The target is a DUF5329 domain-containing protein from Pseudomonadota.

Target sequence: MTVTRFIAALGMSMSMLMLKPLHLQGADSTEHEVRLLIDAIAASRCNFNRNGRQHTAEEAAAHLELKYARAGRHIDSADEFITQLASSSSFTGRPYLMSCEGDTLPAGEWMIDALEQIRAHTQSLDQSTVSG

Starting minibinder sequence: SRPLTPEQERLMARLAELMYTPDFARYMHENRKEIARLRAAGDVQGLLNVVDAFFESQGVSAPLDDEEVKGRILDVPDIVYRPQ

Predicted starting complex, target first:
């Protein structure tokens, strides 16, 4: 509470553009959200099915890191990462599936929900800094 | 998934590099109608055969009788995103 209000007041009084604007804008925002999505997959303990083959959550996270490393410079948002790279095989067109404790769903749907939660959490932190 | 030998891992790396070349992108575009038909039919072996024809044209032989090799080819992050 108190620290949050202190941070908000500091940012306004210090001309916040001078403090962090370049390092936290644009590409950092997309990269950060993609990192959080991949971390969420690694921590999910769900299995991934790609083209009929099962993979662990850690293997799936590593594979998505490679997709982002290869094609991420063409991605302008975490939403595009999900829809363009992470949801289906570009080779076969088959959707990737996640299986979590017996429940199976398209990986793209799981990731859209995860991204919404990530963004809601970030928004909650921002509102906490302005709640004064 | 079954471990590959160091020689097979080097082969898989070379195949993946070939799939990221402009020549491969052009080849896939030239064959796009056949590829679309194979995708719609769910014919994964047919898709692998199309890609293997490119590898053969580059002088590289993929052992497509090996299920682990086939799975690794399908897993190559083969998107070269070029929106323009």
């Amino acid at each position: 509470m108190t620290v949050t209000r202190f941070i908000a007041a500091l940012g306004m009084s210090m001309s916040m553009l001078m403090l962090k604007p370049l390092h936290l804008q644009g590409a950092d925002s997309t990269e950060h959200e993609v990192r959080l999505l991949i971390d969420a997959i690694a921590a999910s303990r769900c299995n991934f099915n790609r083209n009929g083959r099962q993979h662990t959550a850690e293997e799936a996270a590593a594979h998505l890191e490679l997709k982002y490393a290869r094609a991420g410079r063409h991605i302008d948002s975490a939403d595009e990462f999900i829809t363009q790279l992470a949801s289906s095989s570009s080779f076969t067109g088959r959707p990737y599936l996640m299986s979590c404790e017996g429940d199976t769903l398209p990986a793209g749907e799981w990731m859209i929900d995860a991204l919404e939660q990530i963004r809601a959490h970030t928004q909650s932190l921002d509102q906490s800094t302005v709640s004064g | 998934s079954r471990p590959l030998t160091p020689e097979q891992e080097r082969l898989m790396a070379r195949l993946a590099e070939l799939m990221y070349t402009p020549d491969f992108a052009r080849y896939m575009h030239e064959n796009r109608k056949e590829i679309a038909r194979l995708r719609a039919a769910g014919d994964v072996q047919g898709l692998l055969n199309v890609v293997d024809a490119f590898f053969e044209s580059q002088g590289v032989s993929a052992p497509l009788d090996d299920e682990e090799v086939k799975g690794r080819i399908l897993d190559v992050p083969d998107i070269v995103y070029r929106p323009q």

All structures and all statements about binding in this document come from computation, not from experimental measurement.

## Mutant 1

The first mutant combines Leu74Glu and Asp75Asn in binder helix 4 with Tyr81Phe in the following loop. It greatly underperforms the starting design, the initial reference, in silico and cannot be placed reliably on the target. In the reference, Leu74 rests against target Asn51 and Phe91, while Asp75 forms a salt bridge to Arg50 and hydrogen bonds to His55 and His63. Tyr81 has no persistent contact. Putting a charge beside an aromatic ring and neutralizing a salt bridge are both plausible costs.

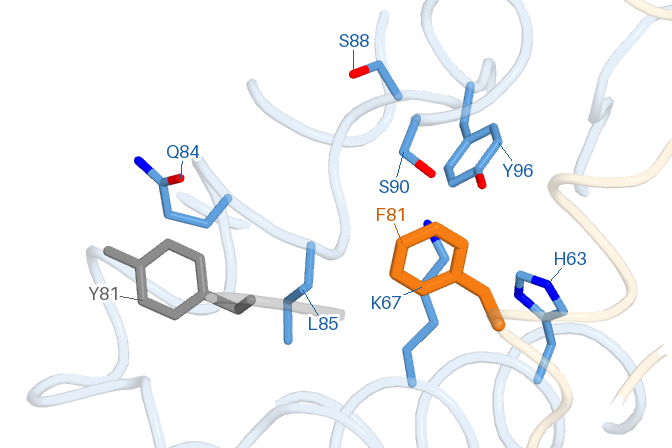
Tyr81Phe overlaid on the reference pose near target His63, Lys67 and Tyr96, with the old side chain gray, the new one orange and target residues blue. Each close-up shows one of several predicted models, with close polar atoms joined by dashes; the text follows the consensus of the predictions, so the two can differ.

## Mutant 2

Met28Leu in helix 2, together with Gly71Tyr and Ile79Ser in helix 4, underperforms by a wide margin in silico. No dependable complex emerges. In the reference, Met28 contacts target Phe91, while Gly71 and Ile79 only graze target Arg53 and Ser90, respectively. A tyrosine may not fit in the space of a glycine, and serine removes hydrophobic surface, but these effects cannot be separated.

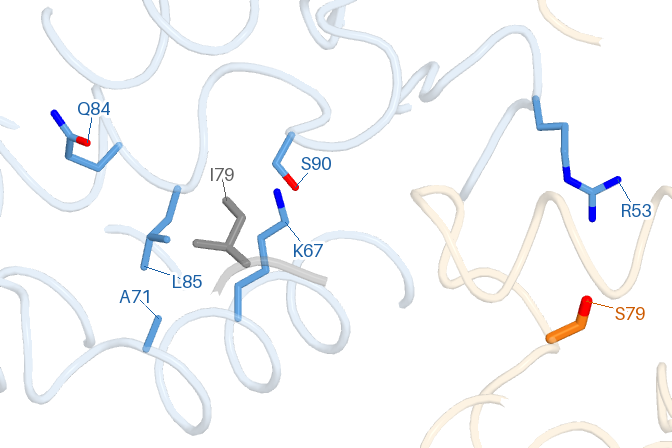
Ile79Ser overlaid on the reference pose, with target Lys67, Ala71, Leu85 and Ser90.

## Mutant 3

With Arg39Trp in helix 2 and Gly71Ala and Asp78His in helix 4, the binder again falls far below the reference in silico. Its position on the target is uncertain. The original Arg39 hydrogen bonds to the backbone of target Ser90 and Phe91 and lies against Thr92, whereas Gly71 and Asp78 make only marginal contact. A rigid indole is unlikely to reproduce those bonds, although the other substitutions may also contribute.

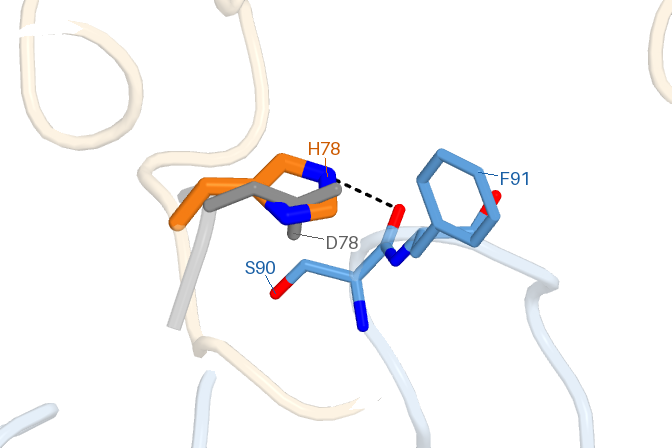
Asp78His beside target Ser90 and Phe91.

## Mutant 4

This mutant carries Tyr20Ser in helix 1, Arg39Gln in helix 2 and Leu74Lys in helix 4, and it underperforms severely in silico. Ser20 retains little of the tyrosine's contact with target Arg70. Gln39 preserves the hydrogen bonds to the target backbone, and Lys74 stays against target Asn51 and Phe91 while adding a bond to the Asn51 backbone. The binder nevertheless shifts, separating its Asp75 from target His63 and its Pro77 from target Lys67. Local hydrogen bonds apparently do not offset the losses elsewhere.

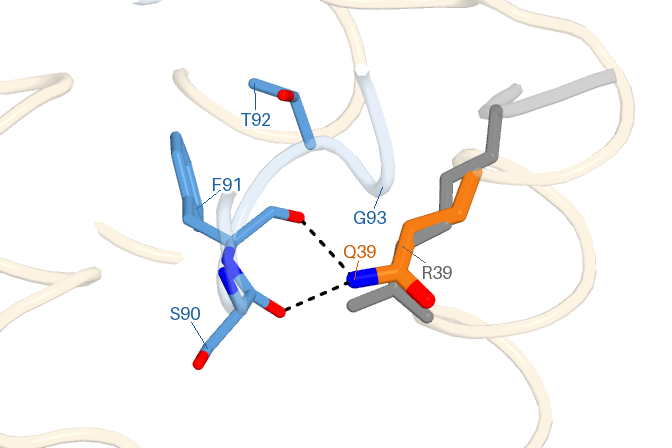
Arg39Gln beside target Ser90, Phe91, Thr92 and Gly93.

## Mutant 5

Arg39Glu in helix 2, with Leu74Ser and Asp78Thr in helix 4, yields a mutant that strongly underperforms in silico. The prediction does not settle on a binding mode. Glutamate cannot donate hydrogen bonds to the target backbone as arginine does, and serine offers target Phe91 much less nonpolar surface than leucine. Either could explain the result, and the effect of Thr78 is unknown.

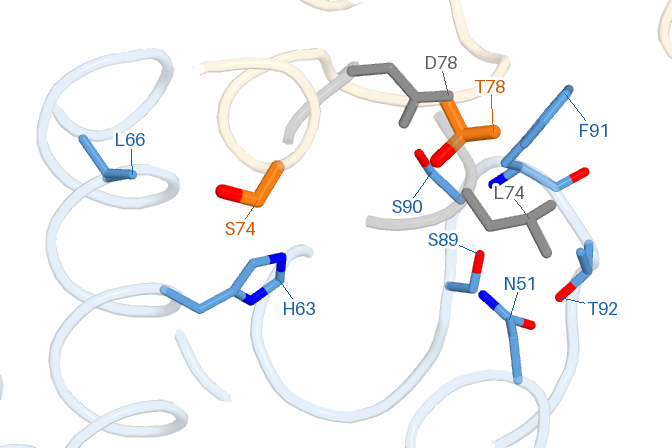
Asp78Thr and Leu74Ser overlaid on the reference pose, with target Asn51, Ser90 and Phe91.

## Mutant 6

Arg39Tyr, alone in helix 2, greatly underperforms the reference in silico. The complex is no longer predicted with confidence, and here a single substitution is responsible. The backbone of target Ser90 and Phe91 probably needs a slender, flexible hydrogen-bond donor. This fits the retention of those bonds by glutamine in mutant 4, although that mutant also fares poorly overall.

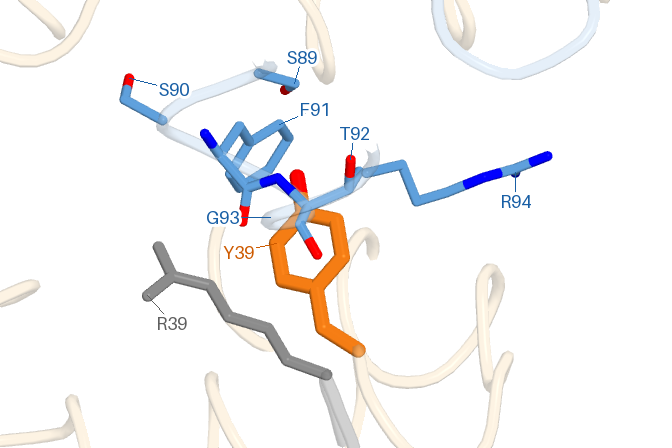
Arg39Tyr overlaid on the reference pose, beside the target loop from Ser89 to Arg94.

## Mutant 7

Asp78Tyr in helix 4 outperforms the reference in silico. Where the aspartate only skims target Ser90, Tyr78 forms a hydrogen bond to it through the binder backbone. The neighboring Ile79 also gains contact with target Lys67 and Ala71. Since the new bond does not use the tyrosine side chain, the benefit may come from improved seating of the helix. This mutant becomes the reference.

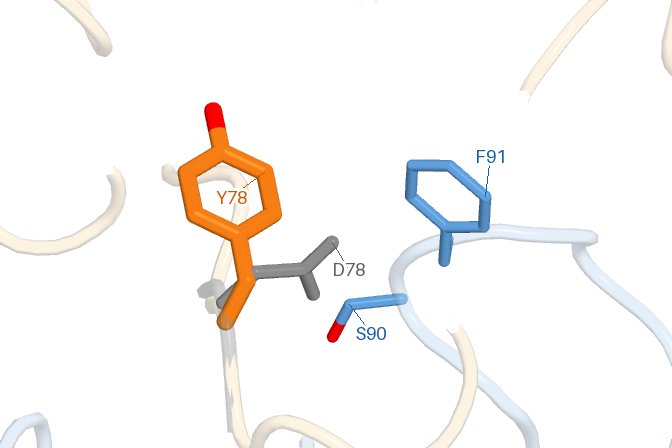
Asp78Tyr beside target Ser90 and Phe91.

## Mutant 8

Leu47Phe in helix 3 is combined with Leu74Met and Pro77Trp in helix 4. In silico, the mutant underperforms heavily, with no trustworthy placement. In the reference, Leu47 lies against target Phe91 and Thr92, Leu74 against Asn51 and Phe91, and Pro77 against His63 and Leu66. All the replacements are hydrophobic, so crowding seems a likelier cause than polarity, but no individual substitution can be blamed.

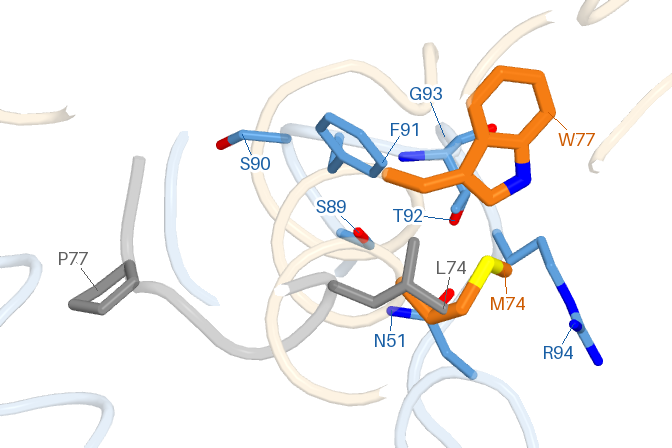
Pro77Trp and Leu74Met overlaid on the reference pose, with target Asn51, Ser90, Phe91 and Thr92.

## Mutant 9

The loop substitution Pro63Ala substantially underperforms in silico. Neither proline nor alanine at this binder position holds a lasting contact with the target, and the only difference at the interface is added packing between binder Tyr78 and target Ser90. The contacts do not explain the decline.

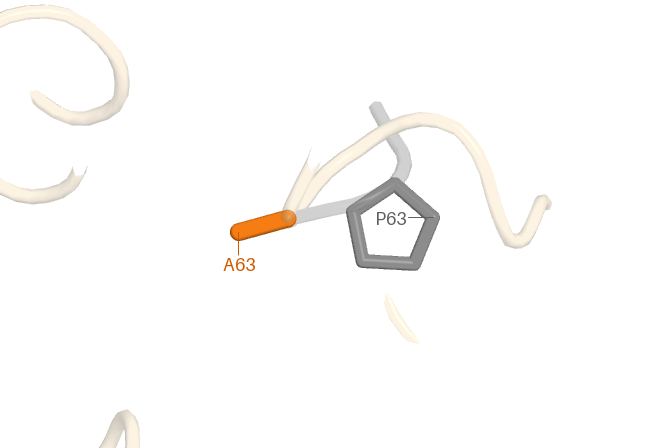
Pro63Ala, with no target residue near enough to be shown.

## Mutant 10

Gly71Ser in helix 4 underperforms the reference in silico. Serine makes fuller contact with target Arg53 than glycine does, binder Asp75 gains packing against target His63, and binder Arg72 moves away from the like charge of Arg53. However, the Tyr78 backbone bond to target Ser90 and the Ile79 contact with target Lys67 both disappear. Even a small side chain here may unseat the helix, which would fit the results for the mutants containing Tyr71 or Ala71.

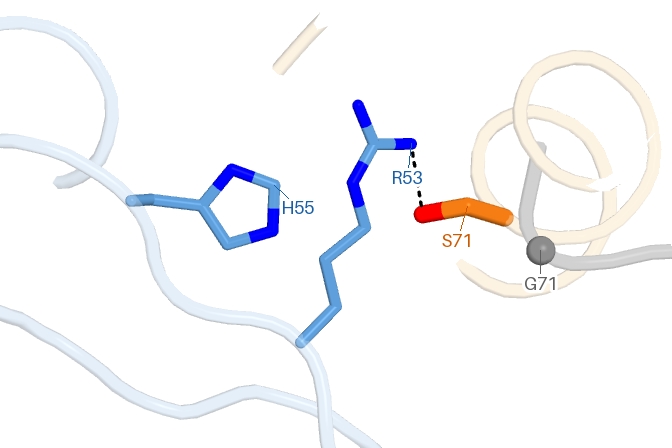
Gly71Ser beside target Arg53 and His55.

## Mutant 11

Here the loop substitution Pro63Ala accompanies Pro77Leu and Tyr78Asp in helix 4, the last restoring the starting residue. The combination outperforms the reference by a large margin in silico and replaces it.

The binder shifts on the target. Whereas Pro77 lies against target His63 and Leu66, Leu77 joins the hydrophobic group around target Phe91. Asp78 keeps the backbone bond to target Ser90, rests against Ser89, and adds hydrogen bonds to Ser89, Tyr96 and the Ser90 backbone. Binder Ile79 exchanges target Lys67 and Ala71 for His63 and Leu66, and binder Val44 reaches target Thr92. Binder Asp75 loses its backbone bond to target His63, and Ala63 remains out of contact.

Since Pro63Ala alone is harmful and Asp78 makes little contact in the starting design, Leu77 plausibly enables the new arrangement, though it is not tested alone. The value of aspartate at position 78 appears to depend on how the helix sits.

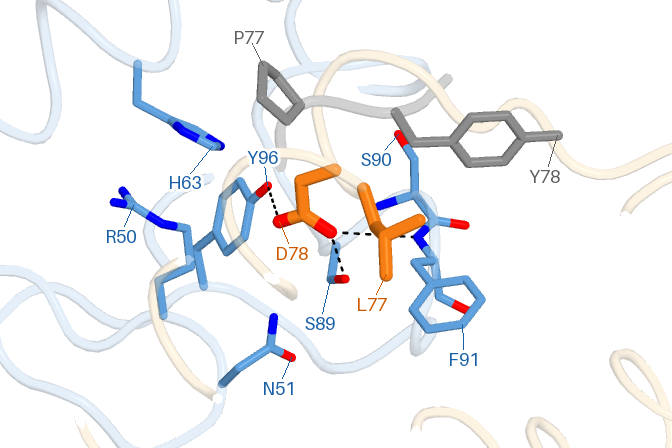
Tyr78Asp and Pro77Leu with target Ser89, Ser90, Phe91 and Tyr96.

## Mutant 12

Ile35Val in helix 2 performs on a par with the reference in silico and is not retained. Isoleucine only brushes target Phe91, and the shorter valine has no consistent contact. This peripheral interaction seems to contribute little.

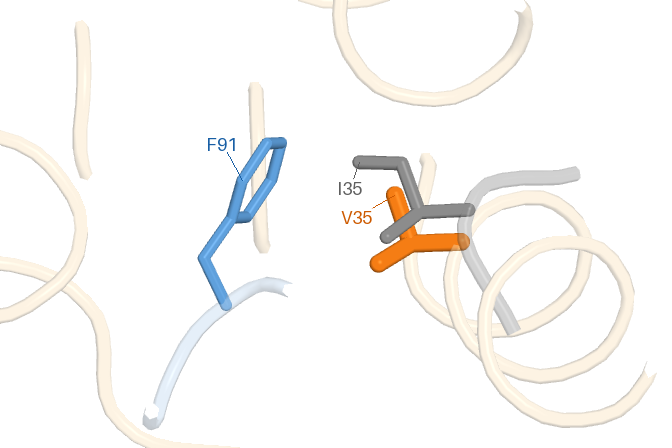
Ile35Val near target Phe91.

## Mutant 13

Reversing a charge in helix 4 with Glu67Lys leaves performance in silico essentially unchanged, and the reference stands. Glu67 has only a glancing contact with target Arg53, which Lys67 does not maintain. Position 67 is probably too peripheral for its charge to matter much, unlike what might be expected of the neighboring Glu68, which forms a salt bridge with Arg53.

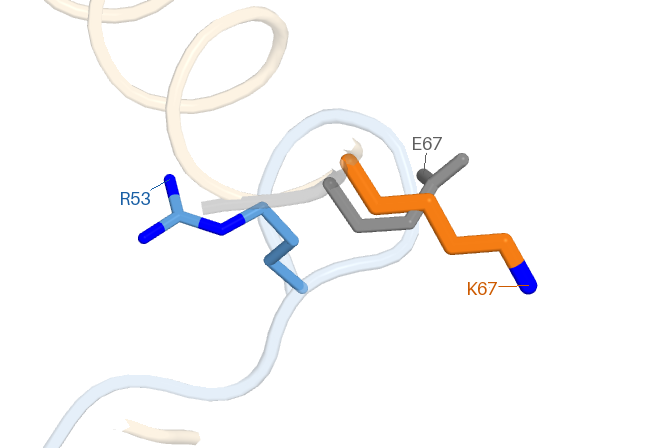
Glu67Lys near target Arg53.

## Mutant 14

Ser1Gln at the N terminus, with Leu47Arg and Val51Tyr in helix 3, underperforms drastically in silico. No reliable arrangement of the complex is found. Ser1 lies only at the fringe of target Arg53 and Gln54, but Leu47 and Val51 both press against target Phe91. Introducing a charge and a large ring into that nonpolar cluster is the most likely cause.

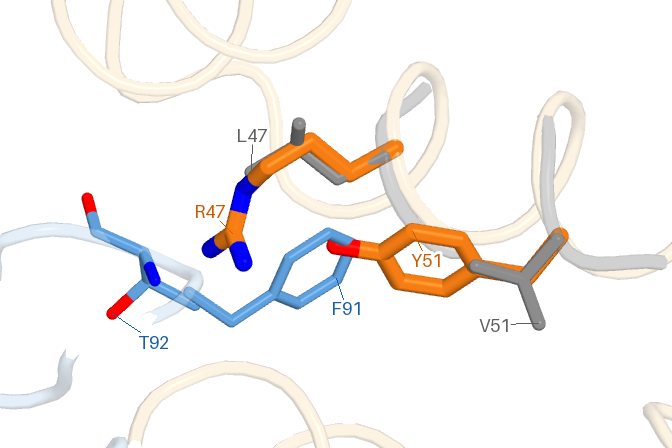
Leu47Arg and Val51Tyr overlaid on the reference pose, with target Phe91 and Thr92.

## Mutant 15

Ala40Lys in helix 2 and Arg82His and Gln84Ala in the C-terminal loop together roughly match the reference in silico, and they are not carried forward. Binder positions 40 and 84 have no sustained contact before or after, and His82 rests against target Ala71 as arginine does. Binder Tyr81 gains a backbone hydrogen bond to target Ser90, without an evident benefit.

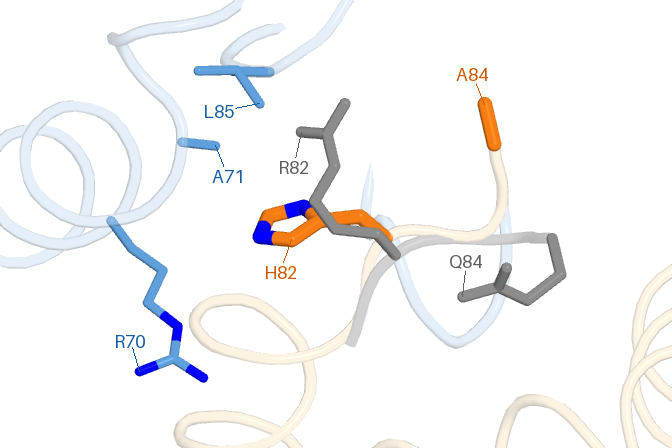
Arg82His and Gln84Ala with target Arg70, Ala71 and Leu85.

## Mutant 16

The mutant with Tyr20Trp in helix 1, Val44Glu in helix 3 and Asp78Leu in helix 4 markedly underperforms in silico. Its binding mode is unresolved. Leucine cannot make the side-chain hydrogen bonds that Asp78 offers the target around Ser89, Ser90 and Tyr96. Glutamate also places a charge where Val44 meets target Thr92, and tryptophan enlarges the ring beside target Arg70. Any of these could contribute.

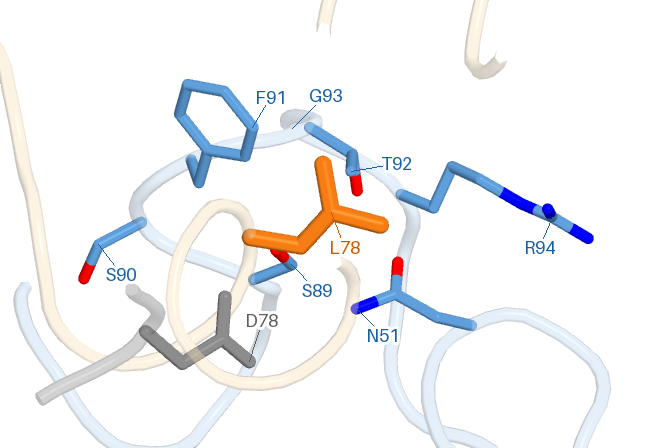
Asp78Leu overlaid on the reference pose, with target Ser89, Ser90 and Phe91.

## Mutant 17

Leu77Phe in helix 4 leaves the binder far behind the reference in silico. Both side chains contact target Phe91, so no lost interaction accounts for the large drop. The site may accommodate a branched aliphatic residue better than a rigid ring, a reading consistent with the Trp77 combination in mutant 8.

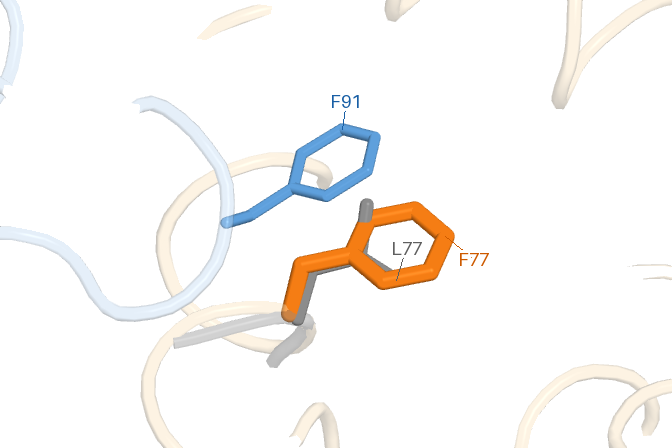
Leu77Phe beside target Phe91.

## Mutant 18

Met28Ala in helix 2 neither outperforms nor underperforms appreciably in silico, and the reference is kept. Alanine gives up the methionine's contact with target Phe91, suggesting that the remaining hydrophobic residues cover the ring adequately.

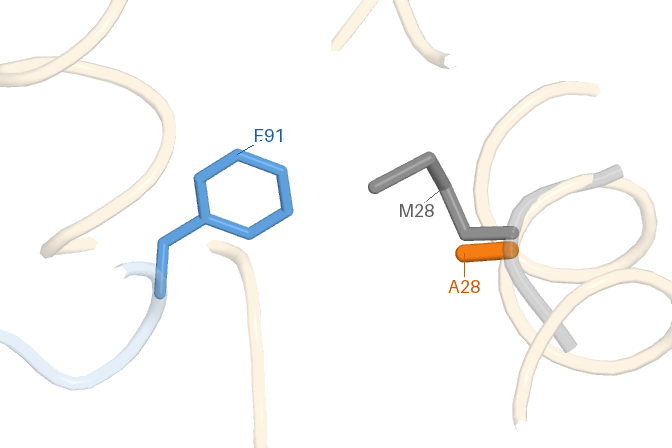
Met28Ala near target Phe91.

## Final design and target preferences

Mutant 11 is the best design overall. It differs from the start only by Pro63Ala and Pro77Leu, greatly outperforms it in silico, and has a confidently predicted interface.

Final sequence: SRPLTPEQERLMARLAELMYTPDFARYMHENRKEIARLRAAGDVQGLLNVVDAFFESQGVSAALDDEEVKGRILDVLDIVYRPQ

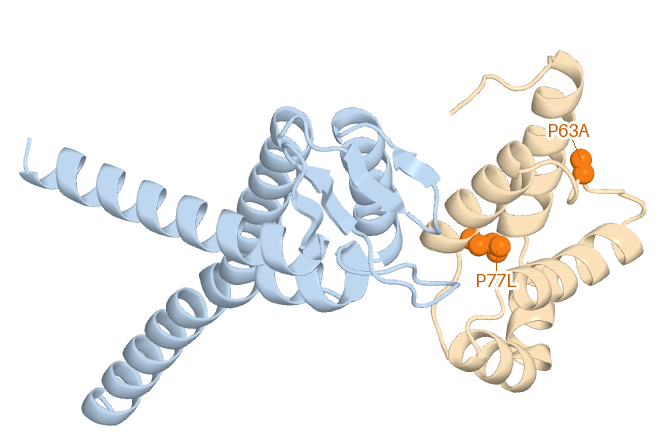
The final complex, with the target pale blue, the binder pale orange and side chains that differ from the start as orange spheres.

The predictions favor a binder that surrounds target Phe91 with medium-sized aliphatic side chains at positions 47, 51, 74 and 77, with Val44 against the adjacent target Thr92. They also favor polar partners for the same target loop: Arg39 for the Ser90 and Phe91 backbone, and, in the final arrangement, Asp78 for Ser89, Ser90 and Tyr96.

Around this center, binder Glu68 and Asp75 pair with target Arg53 and Arg50. Binder Ile79 covers target His63 and Leu66 and joins Tyr20 and Val80 against target Arg70. Most of these assignments rest on modelled contacts and combined substitutions, while binder positions 28, 35, 40, 67, 82 and 84 appear more tolerant.

Single substitutions argue against an aromatic residue at position 39 or 77 and against replacing Gly71 with even a small serine. Combined substitutions suggest, less conclusively, avoiding charges or extra bulk around target Phe91 and keeping the binder's hydrogen-bonding side chains at positions 75 and 78.